Biochemist: The target is the CGNR zinc finger domain-containing protein from Nonomuraea, shown here as: MELAVLLVNVLAVGEAHGRDLEPPADGAARRAAVLDATARLERPPAGALTAADADHLAEVAAELRPVFGGGPDSVGSLNALLVRYGAVAHLSGEPPMLAFHQPGASLVEAWAADIGTALAMVIGVGQGVRLRSCEAEGCSLVFFDVTRNASRRFCGLSCQNRAKASAYRARRRS
The starting binder, a 78-residue minibinder, reads: SDVELVAIELAQLQFELNAFLEYPGVSRADRLAAFDAAERSSRRIVERYLKDSENPDRIRAAYREFLAILREKRRSLN
Where does the binder sit?

Structural biologist: Against a mostly nonpolar surface. The target contributes a long helix running from Leu107 to Arg130, a strand edge around Met97 to Ala99, its own N-terminus from Met1 to Ala4, and a proline-rich loop around Arg43 to Pro45. Binder helix 1 lies along the first three, and helix 2 covers the loop. Structures and verdicts alike are computed from predicted complexes; nothing here is measured.

Biochemist: The first candidate carries Gln12Val/Glu16Asp/Ala19Leu, all in helix 1. Gln12 packs against the target's Ile115 and Ala118. Glu16 covers Leu3 and Trp111 and forms a salt bridge with Arg43. Ala19 only grazes the helix near Leu107. What happens?

Structural biologist: The modelled interaction gets weaker, so the starting design remains the working design. Asp16 keeps the salt bridge to Arg43 but loses Leu3 and Trp111, while Val12 hardly makes contact. Leu19 does gain Leu107 and Ala110. The shorter acid probably costs some packing, though the three mutations aren't separated.

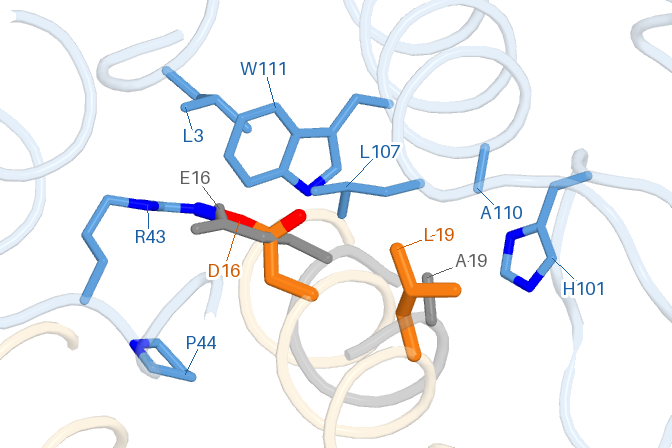
Glu16Asp and Ala19Leu near the target's Leu3, Arg43, Pro44, His101, Leu107, Ala110 and Trp111; old side chains are gray, new ones orange and target residues blue. Dashes in these pictures mark polar contacts in a single prediction; the text follows the consensus of the predictions, so the two can differ.

Biochemist: Next is Leu5His/Glu16Tyr. Leu5, early in helix 1, lies on the target's Gln127 and Arg130; Glu16 has the contacts you just described.

Structural biologist: Predicted affinity falls sharply, and neither mutation is kept. The model no longer places the binder confidently, so there are no new contacts to read. Tyrosine lacks the charge that pairs with Arg43, which may contribute, but His5 changes at the same time.

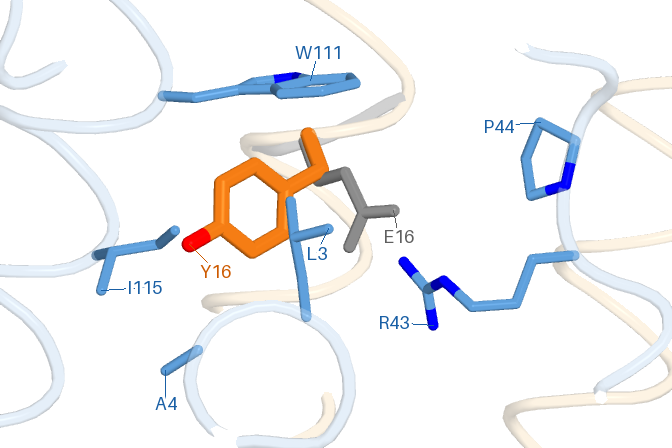
Glu16Tyr laid onto the earlier design's pose, near the target's Leu3, Ala4, Arg43, Pro44, Trp111 and Ile115.

Biochemist: Then Leu5Asn/Glu9Ile. Leu5 is as before. One turn along, the Glu9 side chain hydrogen-bonds to the backbone of the target's Met1 and packs on Met1 and Phe144.

Structural biologist: This candidate ranks far worse, and the working design stands. Again the predicted placement is lost. Isoleucine can't make Glu9's side-chain hydrogen bond, and asparagine is more polar than leucine; either could matter, and the pair can't be split.

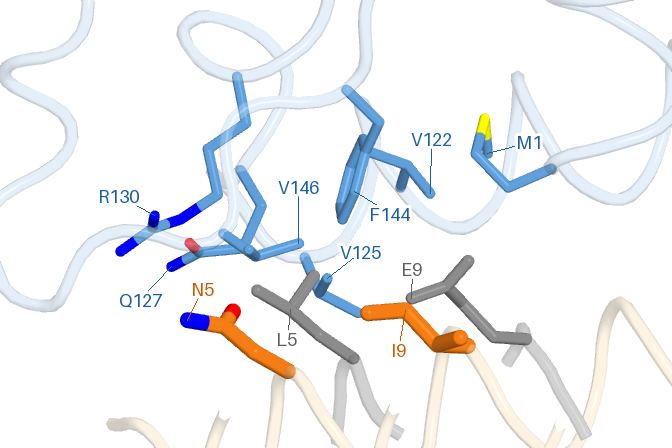
Leu5Asn and Glu9Ile near the target's Met1, Val122, Val125, Gln127, Arg130, Phe144 and Val146.

Biochemist: What about Glu9Arg/Glu22Asp? Glu22, near the end of helix 1, hydrogen-bonds to the target's Ser92.

Structural biologist: A large predicted loss, so both are dropped. Here the pose survives. Arg9 still packs on Phe144 and finds a salt bridge with Glu2, but the bond to Met1's backbone is gone. Asp22 reaches both Ser92 and His101. Perhaps the new salt bridge doesn't make up for Met1, although Asp22 may share the blame.

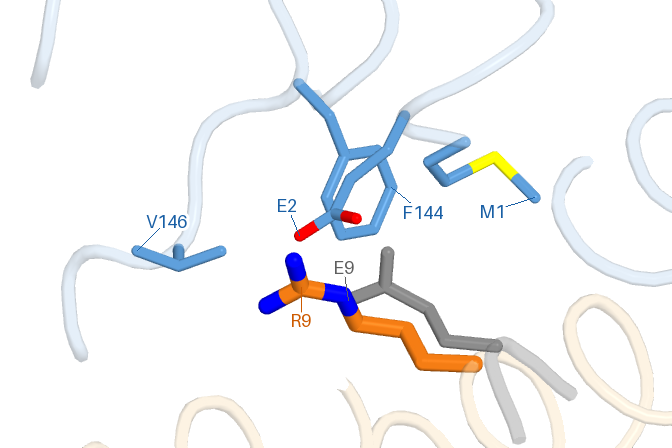
Glu9Arg near the target's Met1, Glu2, Phe144 and Val146.

Biochemist: The next candidate combines Glu4Gln/Asp52Leu/Lys73His. Glu4 just brushes the target's Val125. Asp52, in a loop, packs on Arg148 and hydrogen-bonds to its backbone. Lys73, in helix 3, packs on Met97.

Structural biologist: The modelled interaction is essentially unchanged, and the working design stays as it was. Gln4 is no closer to Val125. Leu52 swaps Arg148 for Val146, and His73 packs on Pro95 and Met97 while hydrogen-bonding to the backbone of Pro95 and Pro96. Gains at 73 may offset losses at 52.

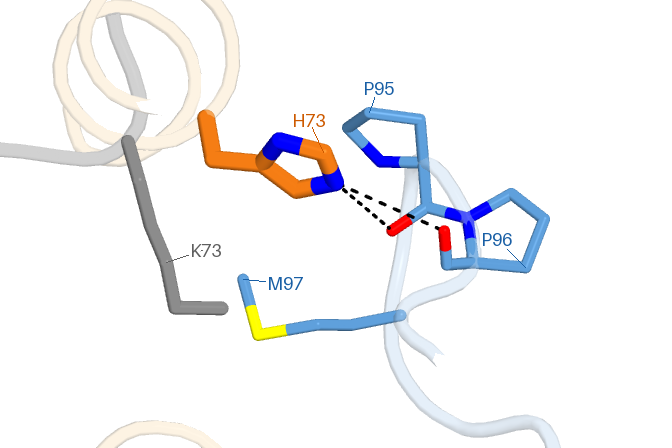
Lys73His near the target's Pro95, Pro96 and Met97.

Biochemist: Now Leu5Val/Arg48Ile/Tyr49Gln. Leu5 still sits on Gln127 and Arg130. In helix 2, Arg48 forms a salt bridge with the target's Glu2, and Tyr49 packs on Val146.

Structural biologist: Together they are predicted to diminish binding greatly, and none is carried forward. Yet Val5 keeps its old contacts and adds Phe144, Ile48 packs on Val146, and Gln49 hydrogen-bonds to Val146's backbone. These contacts don't explain so large a drop.

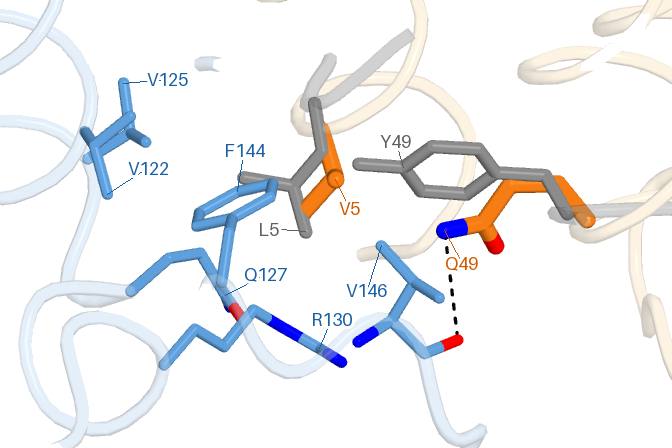
Leu5Val and Tyr49Gln near the target's Val122, Val125, Gln127, Arg130, Phe144 and Val146.

Biochemist: Consider Tyr23Gln/Arg48Ala. Tyr23, in the loop after helix 1, packs on the target's Ala48 and Leu107 and hydrogen-bonds to Asp53. Arg48 has its salt bridge to Glu2.

Structural biologist: This one ranks better and becomes the working design, with both mutations kept. Gln23 merely skims Ala48 and Leu107, and Ala48 on the binder has no steady partner. Elsewhere, Leu5 gains Val122, Glu16 gains Pro44 and Glu22 gains a hydrogen bond to His101. The local contacts alone wouldn't predict a gain; it may come from those small shifts.

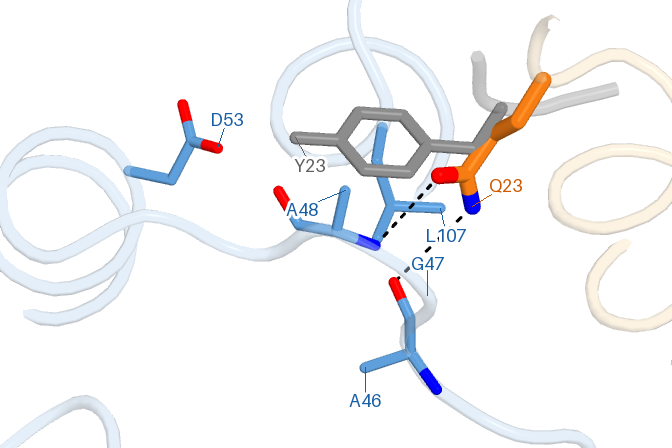
Tyr23Gln near the target's Ala46, Gly47, Ala48, Asp53 and Leu107.

Biochemist: On that background comes Ala11Leu/Phe20Ala/Glu54Asp. Ala11 touches nothing steadily. Phe20, also in helix 1, packs on the target's Pro45 and Gly47. Glu54, in a loop, packs on Arg148 and pairs with its charge.

Structural biologist: The candidate is predicted to boost binding, and all three mutations join the working design. Leu11 now packs on Met121, Ala20 only skims Pro44, and Asp54 keeps the salt bridge. Added nonpolar contact at Met121 is a plausible source of the gain, but the trio was never taken apart.

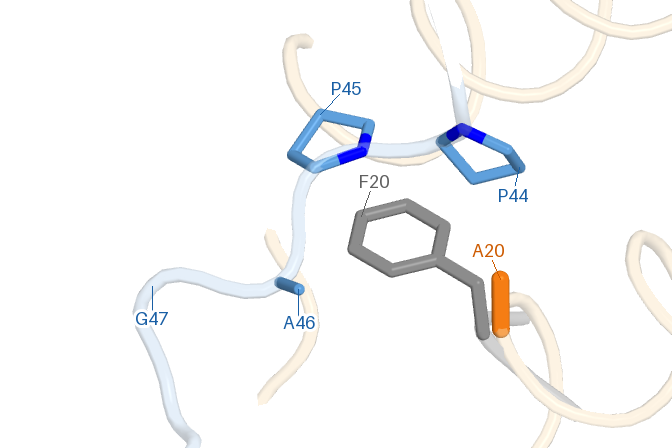
Phe20Ala near the target's Pro44, Pro45, Ala46 and Gly47.

Biochemist: Next, Asn18Val/Ser42Ala. Asn18, in helix 1, packs on the target's Met97; Ser42, in helix 2, has no steady contact.

Structural biologist: Predicted affinity drops steeply, so the working design is unchanged. The binder loses its confident placement. Nothing in the earlier contacts accounts for this, since valine should suit a methionine neighbor and Ser42 was idle.

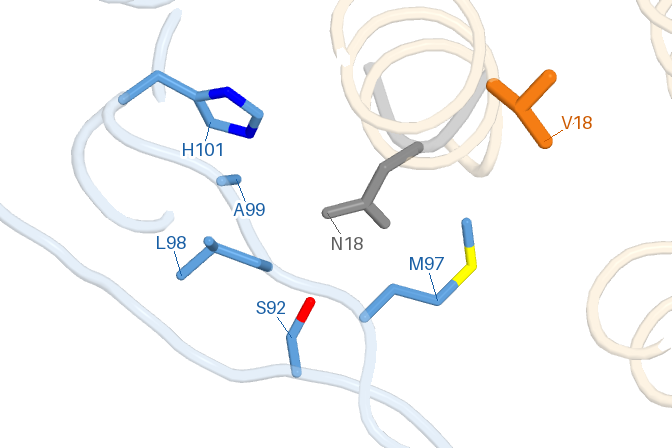
Asn18Val laid onto the earlier design's pose, near the target's Ser92, Met97, Leu98, Ala99 and His101.

Biochemist: And Ala19Met/Ala37Asp? Ala19 lightly touches the target's His101, Leu107 and Ala110. Ala37, in helix 2, packs on Arg43 and Pro44.

Structural biologist: A predicted loss, and neither is retained. Met19 packs on Ala46, His101 and Ala110, while Asp37 holds Pro44 but not Arg43. Meanwhile Glu9 loses Phe144 and Gln14 loses Met97. The bulkier side chain at 19 may disturb its neighbors, though Asp37 could also be responsible.

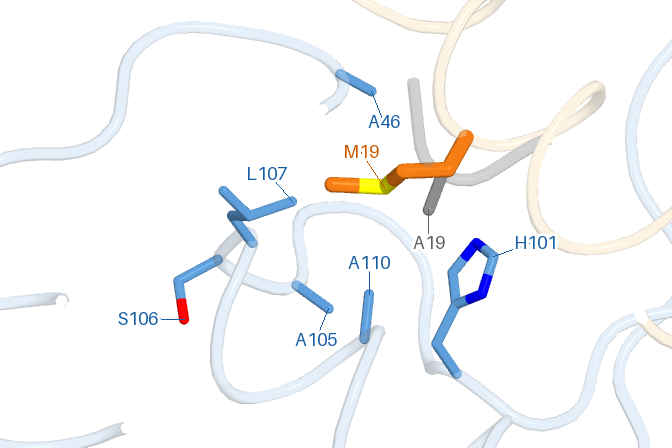
Ala19Met near the target's Ala46, His101, Ala105, Ser106, Leu107 and Ala110.

Biochemist: Then Leu17Phe/Ala34Gly. Leu17, in helix 1, has no steady contact with the target, and Ala34, in helix 2, packs on Pro44.

Structural biologist: The modelled interaction weakens, and the working design holds. Phe17 packs on Arg43 and Pro44, but Gly34 touches nothing, and nearby Asp30 and Ala33 both lose Pro45. Swapping alanine for glycine removes a small nonpolar contact, which may be part of the cost.

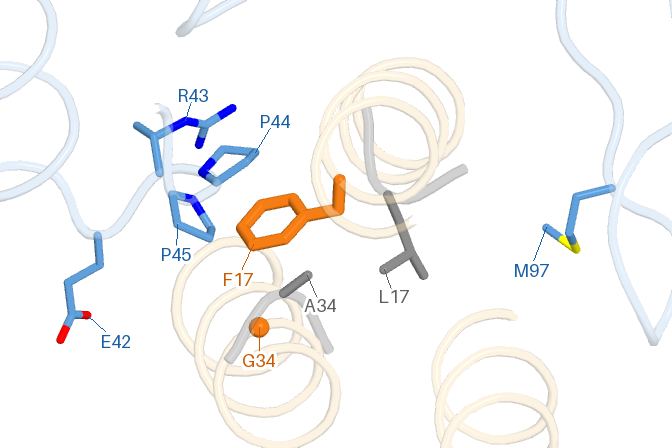
Leu17Phe and Ala34Gly near the target's Glu42, Arg43, Pro44, Pro45 and Met97.

Biochemist: Asn18Val returns in Phe15Ser/Asn18Val/Tyr49Phe. Phe15, in the middle of helix 1, packs on the target's Leu98, Ala99, Phe100 and Asp114. Asn18 is on Met97 and Tyr49 on Val146.

Structural biologist: It ranks far worse, and all three are set aside. No confident placement remains. The likeliest contributor is serine, small and polar where a large aromatic ring had filled a mostly nonpolar patch, but the candidate doesn't isolate it.

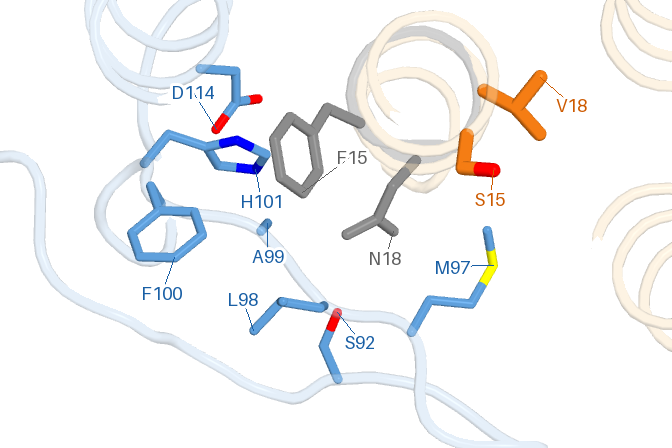
Phe15Ser and Asn18Val laid onto the earlier design's pose, near the target's Ser92, Met97, Leu98, Ala99, Phe100, His101 and Asp114.

Biochemist: Now Gln12Ser/Glu16Gly/Lys73Arg. In the working design Gln12 packs on the target's Ala118, Glu16 covers Leu3 and Pro44 and pairs with Arg43, and Lys73 packs on Pro95 and Met97.

Structural biologist: The set is predicted to weaken binding, and nothing is adopted. Ser12 barely reaches Met1 and Ala118, and Gly16 has no contact at all. Arg73 spreads over Gly93 to Pro95 and Met97, with hydrogen bonds to the backbone of Ser92 and Pro95. Glycine can't form the salt bridge to Arg43, which probably outweighs the gains at 73.

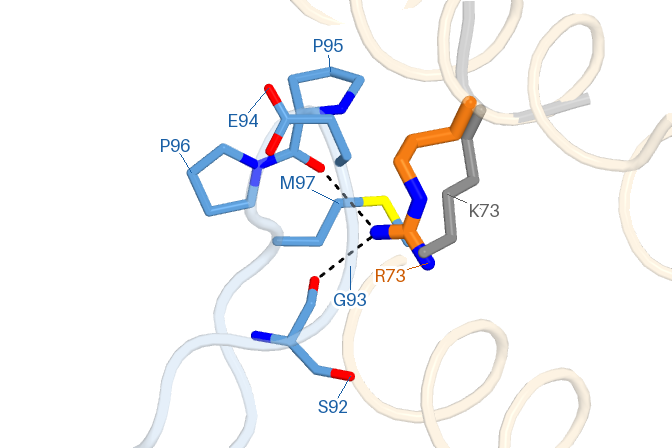
Lys73Arg near the target's Ser92, Gly93, Glu94, Pro95, Pro96 and Met97.

Biochemist: Asn18Val appears once more, in Glu4Ile/Asn18Val. Glu4 only brushes the target's Val125, and Asn18 packs on Met97.

Structural biologist: This time there is a predicted gain, and both mutations enter the working design. Ile4 packs on Val125, and Val18 touches Met97, Ala99 and His101. Nonpolar side chains probably suit these neighbors better than polar ones. The result also shows that Val18 is not ruinous in itself, whatever sank its two earlier combinations.

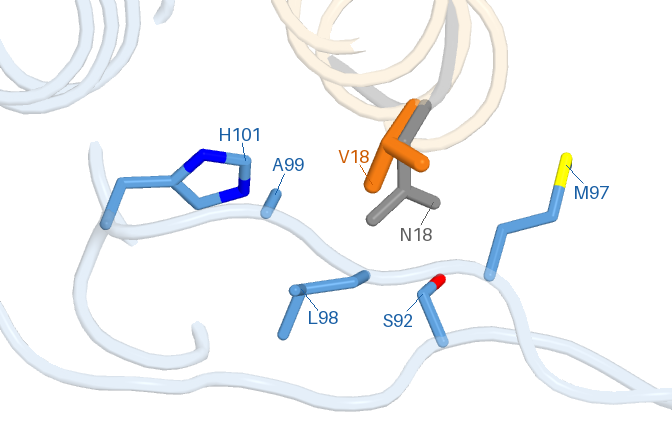
Asn18Val near the target's Ser92, Met97, Leu98, Ala99 and His101.

Biochemist: Next is Arg40Glu/Arg44His/Asp52Leu. In helix 2, Arg40 pairs with the target's Glu42; Arg44 pairs with Glu2 and hydrogen-bonds to Leu41's backbone. Asp52 pairs with Arg148.

Structural biologist: Predicted affinity falls a long way, and the working design is untouched. The confident pose disappears. Glu40 would put a negative charge near Glu42, a likely source of repulsion, but three charged contacts change at once.

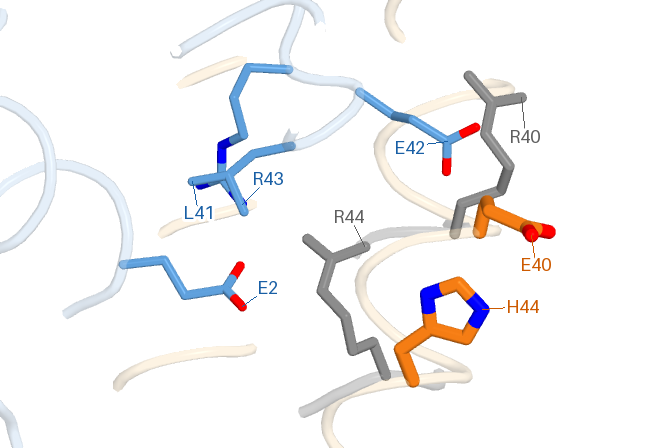
Arg44His and Arg40Glu laid onto the earlier design's pose, near the target's Glu2, Leu41, Glu42 and Arg43.

Biochemist: What of Leu5Met/Glu22Asp? Leu5 packs on the target's Gln127 and Arg130, and Glu22 now hydrogen-bonds to His90, Ser92 and His101.

Structural biologist: A large predicted loss, so neither is kept. The model finds no dependable placement. Asp22 is shorter and may not span the same partners, but methionine at 5 is equally open to suspicion.

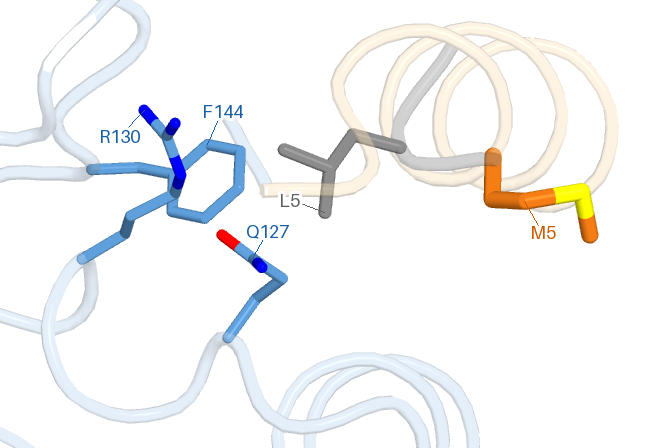
Leu5Met laid onto the earlier design's pose, near the target's Gln127, Arg130 and Phe144.

Biochemist: And Leu5Ile/Leu13Phe/Ala37Lys? Leu5 is as before, Leu13 just grazes the target's Arg43, and Ala37 packs on Arg43 and Pro44.

Structural biologist: It ranks level with the working design, which therefore stays. Ile5 keeps Gln127 and Arg130 and adds Phe144, Phe13 packs on Arg43, and Lys37 lies along Glu42 and Arg43. Glu9 loses Phe144, while Ala20 and Ala34 lose Pro44. Gains and losses seem to balance.

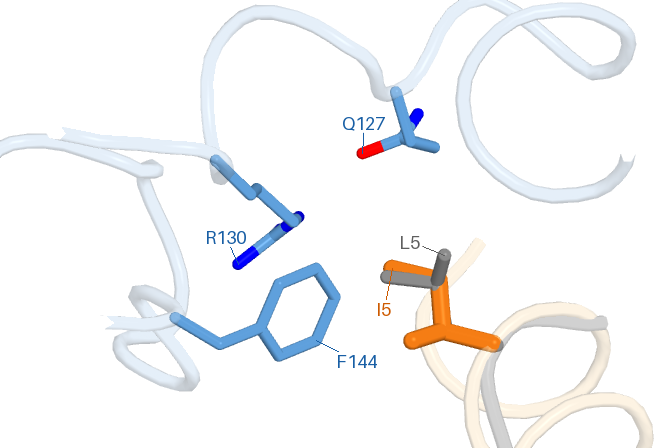
Leu5Ile near the target's Gln127, Arg130 and Phe144.

Biochemist: Which design comes out on top?

Structural biologist: The one completed by Glu4Ile/Asn18Val, which also carries Tyr23Gln, Arg48Ala, Ala11Leu, Phe20Ala and Glu54Asp. It ranks far better than the start, with a confident predicted interface. Its sequence is: SDVILVAIELLQLQFELVAALEQPGVSRADRLAAFDAAERSSRRIVEAYLKDSDNPDRIRAAYREFLAILREKRRSLN

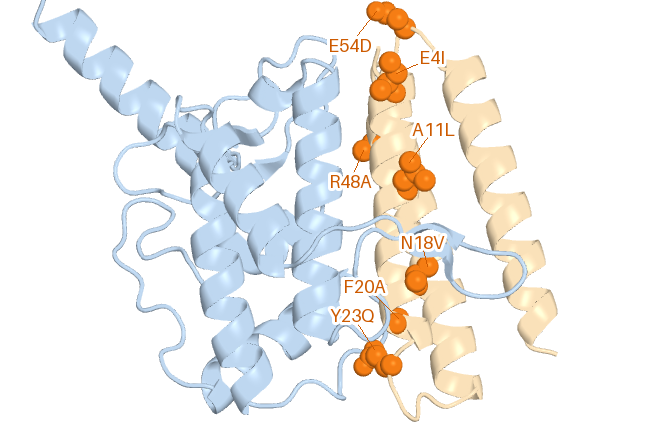
The whole final complex, with the target pale blue, the binder pale orange and the side chains that differ from the start shown as orange spheres.

Biochemist: So what does this target want from a binder?

Structural biologist: The predictions favor a nonpolar face on helix 1. Isoleucine at 4 meets Val125, leucine at 11 meets Met121, phenylalanine at 15 fills the patch around Leu98, and valine at 18 lies by Met97. At 5, keep leucine; isoleucine is tolerated in one combination, while histidine, asparagine, valine and methionine all appear in poor ones.

Around that face, place matched charges and hydrogen bonds. Glutamate is the safest choice at 9 for Met1's backbone, at 16 for Arg43 and at 22 for the Ser92 region. In helix 2, arginines at 40 and 44 answer Glu42 and Glu2, and aspartate at 54 answers Arg148. Not every polar contact is essential: the salt bridge from Arg48 is given up in a better design, and Asp52Leu is harmless in one set.

Avoid shortening or removing Glu16, reversing charge at 9 or 40, and enlarging Ala19; each features only in weaker candidates. Keep alanine at 34 and tyrosine at 49 too, with less certainty. Most of these mutations were tried in company, so they are leanings to test singly, not rules.